Engineer: A phenylalanine, with its broad aromatic ring, sits in one strand of our target, a DinB-like domain-containing protein. The binder is a nanobody, and both chains are numbered sequentially.

The target reads: MKDLYIDKNMNPQVAILYATVTDTFKRLQKLVEGTDEKELSFKGTENNENSIGQLLQHLAVVDLHWVYRLKGEPVPLALDNIYGPMLNEAGELPSLRKHTLQQLMQDYEAVQHMFYEECMKLTENDLTREVFYEKGENATIRWGIWHIADHNRYHQAHISQLRKLYRARMHTR

The starting nanobody reads: QVQLVESGGGLVQAGGSLRLSCAASGFTDNDYEVYWYRQAPGKEREWVAAIRFRTGLTEYADSVKGRFTISRDNAKNTVYLQMNSLKPEDTAVYYCYVRDSGRYWGQGTQVTVSA

The two are predicted to dock like this:
Amino acid sequence: MKDLYIDKNMNPQVAILYATVTDTFKRLQKLVEGTDEKELSFKGTENNENSIGQLLQHLAVVDLHWVYRLKGEPVPLALDNIYGPMLNEAGELPSLRKHTLQQLMQDYEAVQHMFYEECMKLTENDLTREVFYEKGENATIRWGIWHIADHNRYHQAHISQLRKLYRARMHTR
Amino acid sequence: QVQLVESGGGLVQAGGSLRLSCAASGFTDNDYEVYWYRQAPGKEREWVAAIRFRTGLTEYADSVKGRFTISRDNAKNTVYLQMNSLKPEDTAVYYCYVRDSGRYWGQGTQVTVSA
Repeated sequence: MKDLYIDKNMNPQVAILYATVTDTFKRLQKLVEGTDEKELSFKGTENNENSIGQLLQHLAVVDLHWVYRLKGEPVPLALDNIYGPMLNEAGELPSLRKHTLQQLMQDYEAVQHMFYEECMKLTENDLTREVFYEKGENATIRWGIWHIADHNRYHQAHISQLRKLYRARMHTR
Repeated sequence: QVQLVESGGGLVQAGGSLRLSCAASGFTDNDYEVYWYRQAPGKEREWVAAIRFRTGLTEYADSVKGRFTISRDNAKNTVYLQMNSLKPEDTAVYYCYVRDSGRYWGQGTQVTVSA
């Protein structure tokens, strides 16, 4: 049966939004299962796509920034050094810093745990609190939690396409 | 090139007030976040307050909420930190910081709060 797991210890509205994030993360884990280093670094047949590895790294960094928006704090300097920038100086996804699926997913799982801890603290009144967002925009916390799941699903389409292209490349060789 | 210059530090008695300034130059637009950090002797640098320069949205560390106010003057490209009800534990070097594609720190200004 398909359903969302609802954490009874969270505020009910937070718990629904959180459940969309965890469901999406589990689907991502399945989607990337079994990718080796060659597939992780594959940038499409014309070598002009962001690789699966770059997308996983990107998702972890973006979600880390949301964790700290929930906290009402900037990302700590130590974590910023570990996870790196969201974009490089050219405005592109940075080069891959970790090269195995295990390493990339360990980093992202750490962020998922931080996110869980922050969701446990949120109240209903927090959901309408405004935070810094991109390009001079503000966002509410509830929009941000929804956006974590939405953004992840958006990139899962890119990852799915890369896996299809990689398998097609293997058949022609 | 982005440059940040802090001023307004000094010696003050507990319960007193100071206003710090951070003058910014070298930005191509006004769409950036300005942060105040502080570093007490022997401790790690810690975040104090932030302002989104374009919108004026503010955020504060719990340790300073209700006592400190961050504000901006768009015409002067300057951010202020008004510090009221100062305590000895507020003694630190205060830095302004901007992060975009690069990371830019000011030189720091000393704040000393005597008992």

Analyst: Every structure and outcome here is predicted, and none rests on binding measurements. The starting nanobody, our first baseline, has no reliable placement on the target.

Engineer: The first round is L57K, in the binder's CDR2, with no known contacts to go on. Does it gain or lose affinity?

Analyst: It is predicted to lose affinity, so we keep leucine. The lysine variant also lacks a reliable placement, leaving the cause unclear.

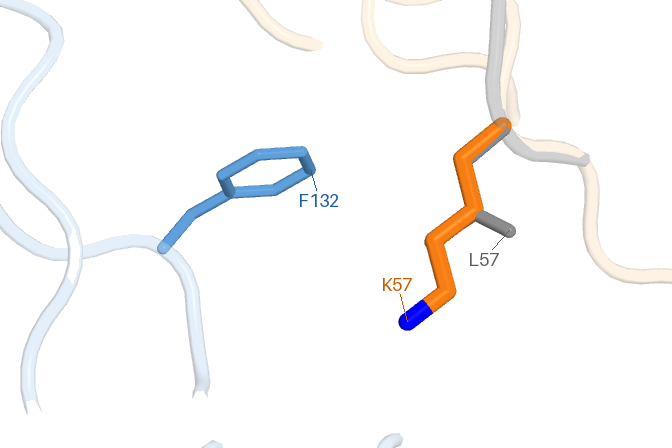
L57K near target F132, with the old side chain gray, the new one orange and target residues blue. Only one of the repeated predictions is pictured each time, with dashes for its possible hydrogen bonds; the description keeps to bonds found in a majority of the models.

Engineer: Does L57V, at the same position, hold on more tightly?

Analyst: Its modelled grip loosens, and leucine stays. The pose remains uncertain, though both results could reflect a preference for a longer hydrophobic side chain.

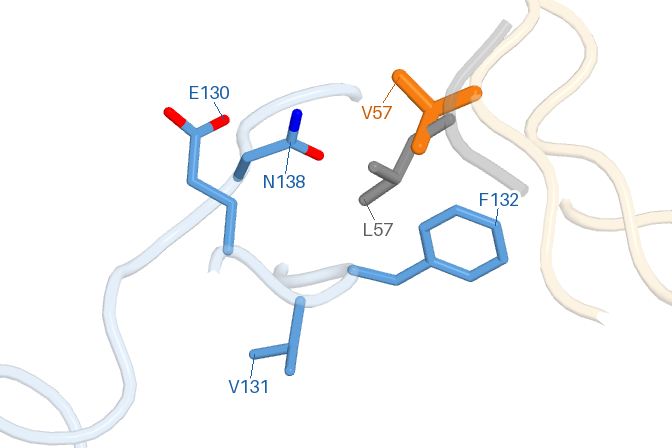
L57V with target E130, V131, F132 and N138.

Engineer: R52, also in CDR2, has no established contacts either. Is R52N harmful?

Analyst: No, it is predicted to help, and it joins the baseline. A credible pose appears, with N52 against target F132 and G136. A smaller, neutral side chain probably fits where arginine could not.

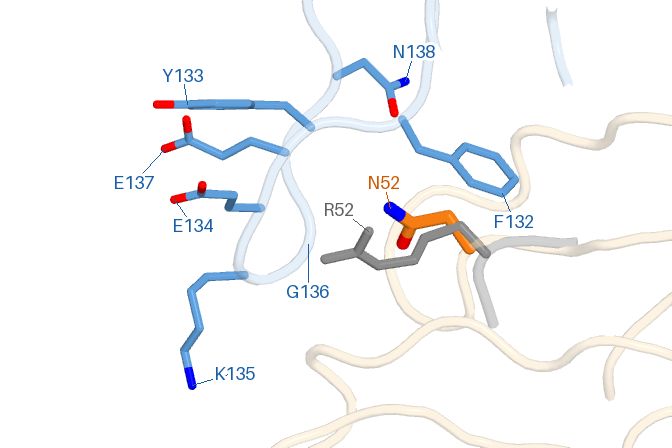
R52N beside the target stretch from F132 to N138.

Engineer: D29 in CDR1 makes no consistent contact. Should D29S count as a gain of binding?

Analyst: Yes, a computed gain, and it carries forward. Serine makes no consistent contact either, so the contacts don't explain it.

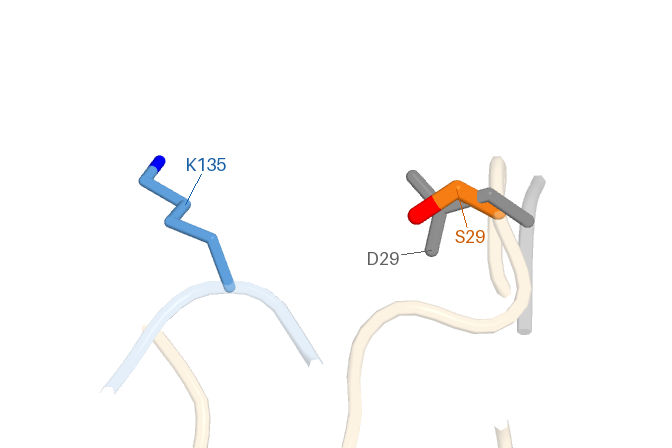
D29S with target K135.

Engineer: Next come R54K and E59Q together, in CDR2. R54 rests on target G136, and E59 on target G72 and F132. What happens to affinity?

Analyst: It is expected to rise, and both enter the baseline. Each keeps the same partners. Shedding a negative charge near this glutamate-rich surface may help, but neither mutation can be credited alone.

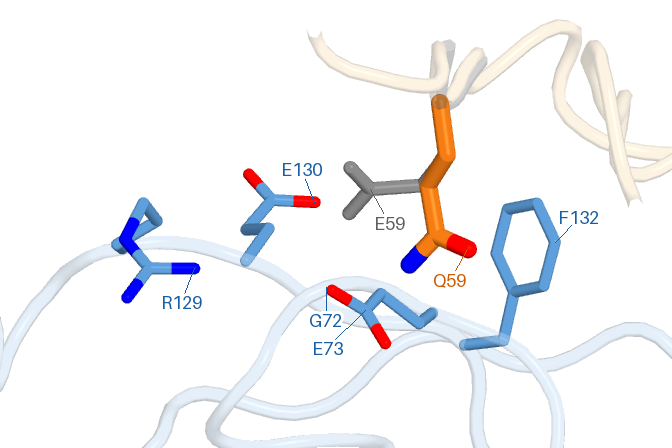
E59Q with target G72, E73, R129, E130 and F132.

Engineer: Now N52H with T55L. Besides its packing, N52 hydrogen-bonds to the target's G136 backbone and N138. T55 touches and hydrogen-bonds to N138 too. Is the hold tighter?

Analyst: The predicted hold is far looser, so both are dropped. The nanobody no longer settles into a dependable pose. Histidine adds a rigid ring and leucine removes a hydroxyl, and either could upset this polar patch.

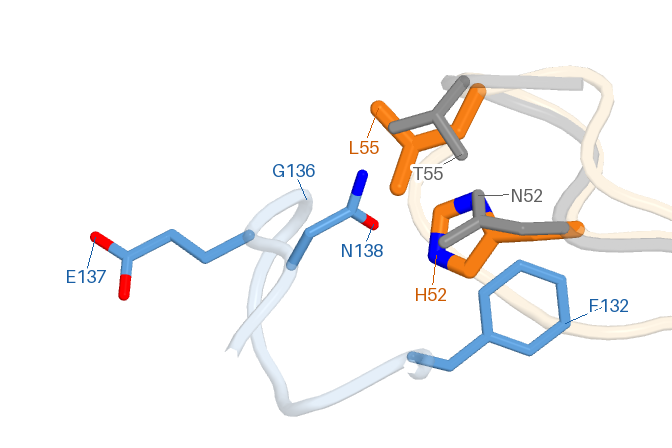
N52H and T55L with target F132, G136, E137 and N138.

Engineer: G102 in CDR3 only grazes target E89. Would G102N hurt?

Analyst: No, it is modelled as beneficial, and we adopt it. N102 lies against E89 and hydrogen-bonds to it, while binder S101 picks up target N88. A side chain here seems to bridge a gap that glycine left open.

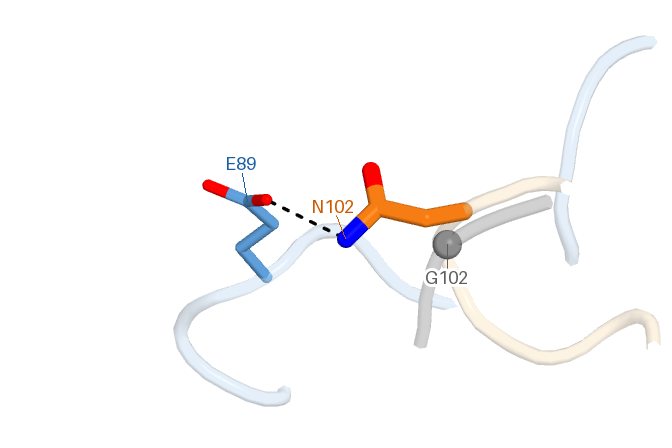
G102N with target E89.

Engineer: N102L then replaces that amide, which touches and bonds to E89. Is that a gain?

Analyst: No, predicted binding is about the same, and asparagine stays. Leucine still leans on E89 without the hydrogen bond, suggesting that filling the space is enough.

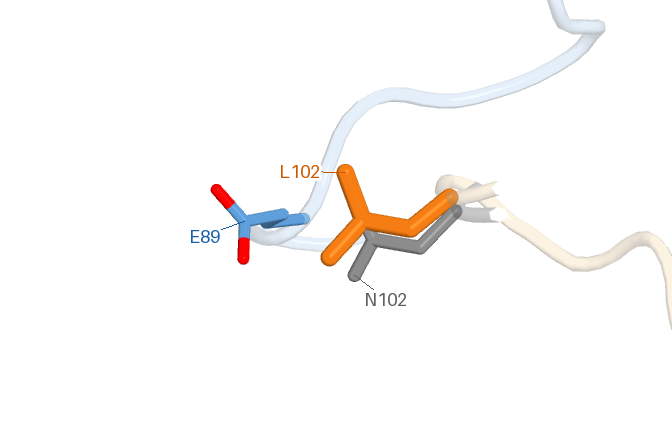
N102L with target E89.

Engineer: N52Q lengthens the residue that touches target F132 and G136 and bonds to G136 and N138. Does affinity go up or down?

Analyst: Likely neither in the prediction, so N52 remains. Glutamine keeps the packing but loses the hydrogen bonds. Its advantage over arginine, shared with asparagine, may therefore lie in size and neutrality.

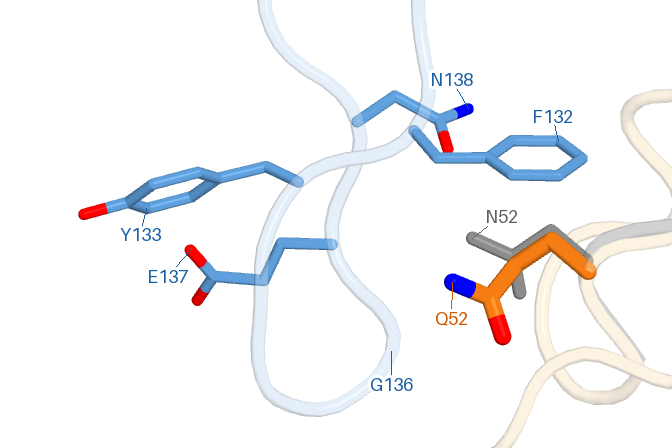
N52Q with target F132, Y133, G136, E137 and N138.

Engineer: R99 in CDR3 forms a salt bridge with target D80 and rests on P85. Does R99Y grip more tightly?

Analyst: No, the computed grip is far weaker, and arginine stays. Tyrosine touches target H65 instead, and the salt bridge is gone. Binder R103 now reaches P85 but loses its bond to N81, while S101 leaves N88 and N102 stops bonding to E89. The charge pair probably anchors the whole loop.

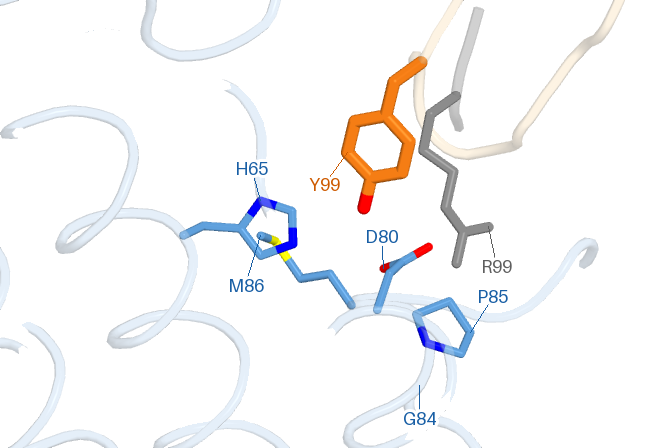
R99Y with target H65, D80, G84, P85 and M86.

Engineer: E33 in CDR1 lies against target F132, and Q59 against G72 and F132. Is combining E33T and Q59R harmful?

Analyst: Yes, it is predicted to be, and neither is kept. Both still touch F132. R59 hydrogen-bonds to the target's E130 backbone, but leaves G72 and brings its positive charge close to target R129. Repulsion is plausible, though E33T may contribute.

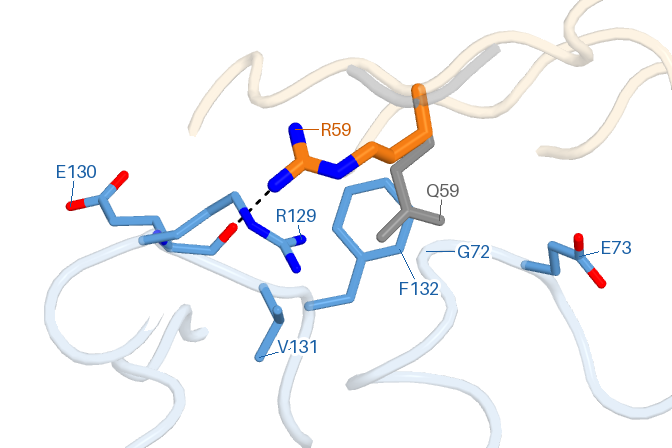
Q59R with target G72, E73, R129, E130, V131 and F132.

Engineer: Y35 in CDR1 sits against target P74. Does Y35V gain binding?

Analyst: No, it loses modelled binding, so tyrosine stays. Valine still reaches P74, but binder E33 and A50 come off F132, and D31 trades its backbone bond with target G136 for a bond to the K135 backbone. New contacts, T55 with target G136 and R99 packing against D80, don't compensate. The large ring probably helps seat its neighbours.

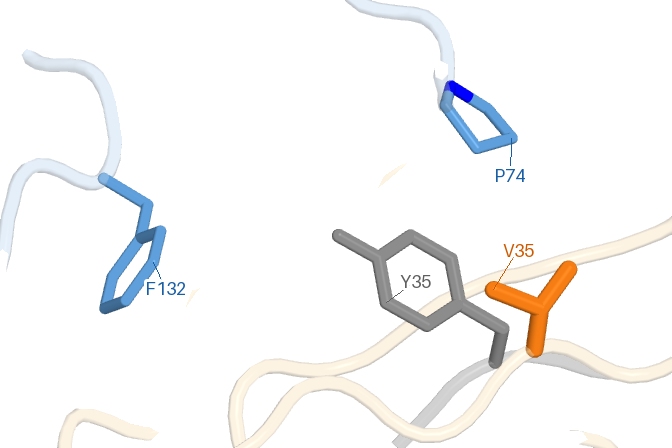
Y35V with target P74 and F132.

Engineer: Next are Q59K and Y97F. Q59 contacts target G72 and F132, and Y97 in CDR3 contacts L77. Which way does affinity move?

Analyst: It is predicted to fall sharply, and the baseline stands. K59 behaves like arginine, touching F132 and bonding to the E130 backbone while approaching R129. F97, lacking the hydroxyl, has no lasting contact. Either mutation could be responsible.

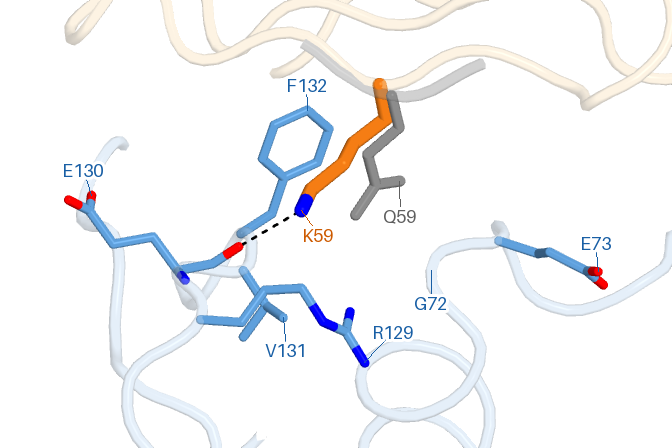
Q59K with target G72, E73, R129, E130, V131 and F132.

Engineer: E33D shortens a side chain that rests on target F132. Is the hold any tighter?

Analyst: The expected hold is similar, and we keep glutamate. Aspartate still reaches F132, so the extra length seems unnecessary.

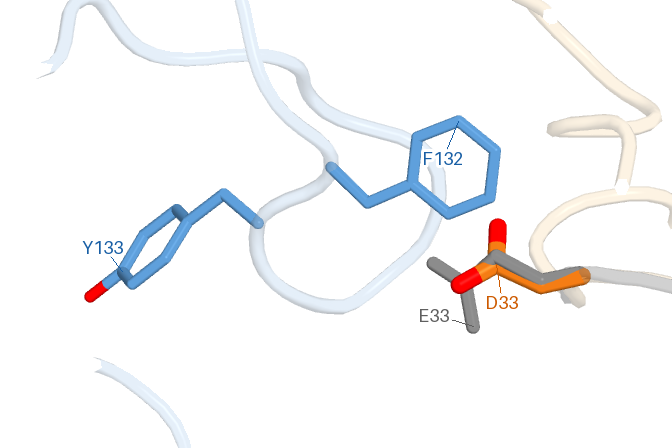
E33D with target F132 and Y133.

Engineer: Now D31E with I51L. D31 in CDR1 touches target K135 and shares a backbone hydrogen bond with G136. I51 in CDR2 only brushes F132. Is the pair harmful?

Analyst: No, it is predicted to be neutral, and the baseline is unchanged. E31 keeps K135 but loses the backbone bond, and L51 remains peripheral. Together, these conservative swaps appear tolerable.

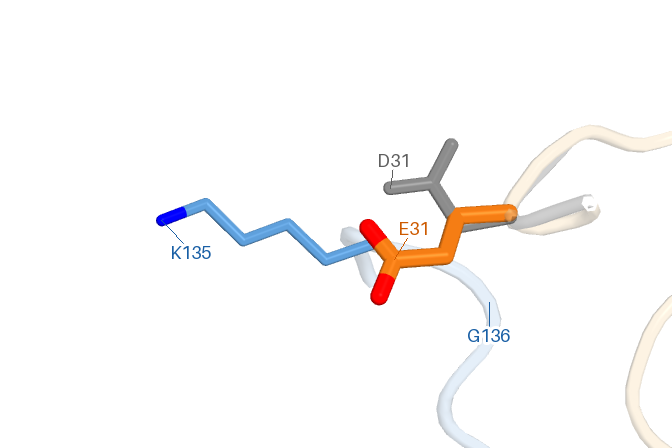
D31E with target K135 and G136.

Engineer: A50 in CDR2 lies against target F132. Is A50Y a gain of binding?

Analyst: No, it brings a large predicted loss, and alanine stays. No trustworthy pose survives. There is probably no room for another ring where the binder sits so close to F132.

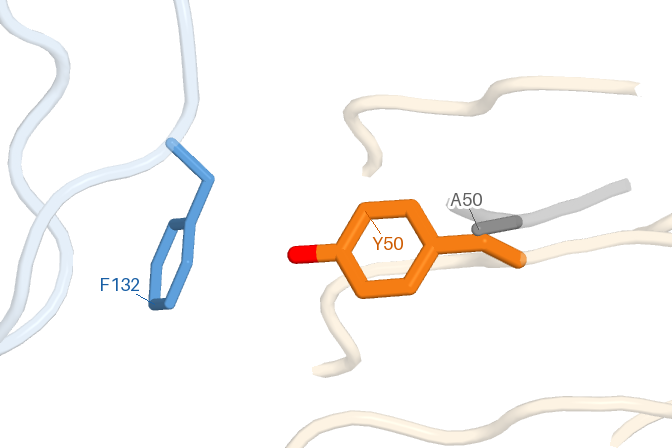
A50Y with target F132.

Engineer: Which design comes out best overall?

Analyst: The one carrying D29S, R52N, R54K, E59Q and G102N. Its predicted binding is far better than the starting design's, and its modelled interface is confident.

Its sequence is: QVQLVESGGGLVQAGGSLRLSCAASGFTSNDYEVYWYRQAPGKEREWVAAINFKTGLTQYADSVKGRFTISRDNAKNTVYLQMNSLKPEDTAVYYCYVRDSNRYWGQGTQVTVSA

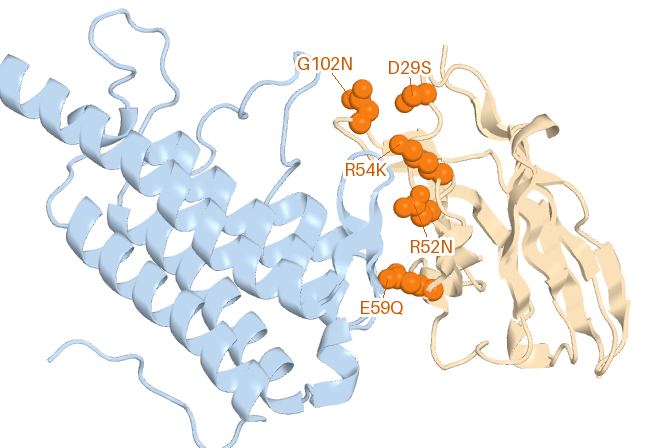
The final complex, with the target pale blue, the binder pale orange and side chains that differ from the start as orange spheres.

Engineer: What does this target want from a binder?

Analyst: The predictions favor a close fit around target F132, formed by binder E33, A50, N52, L57 and Q59. That means a small residue at 50, a neutral amide at 52, and leucine at 57, which also spans target E130, V131 and N138. Either acid works at 33. Alongside, binder D31, K54 and T55 meet target K135, G136 and N138.

They also favor aromatic cover for the target's hydrophobic residues, with Y35 and framework W47 on P74, and Y97 and framework Y37 and W105 on L77. Of these, only Y35 is tested alone. In CDR3, R99 and R103 supply positive charge for target D80, and position 102 does better with asparagine or leucine against E89 than with glycine.

The predictions argue against bulk at 50, arginine at 52, lysine or valine at 57, shrinking Y35, and giving up the R99 salt bridge. Positive charge at 59, near target R129, also looks risky, as do N52H, T55L, E33T and Y97F, though each appears only alongside another mutation.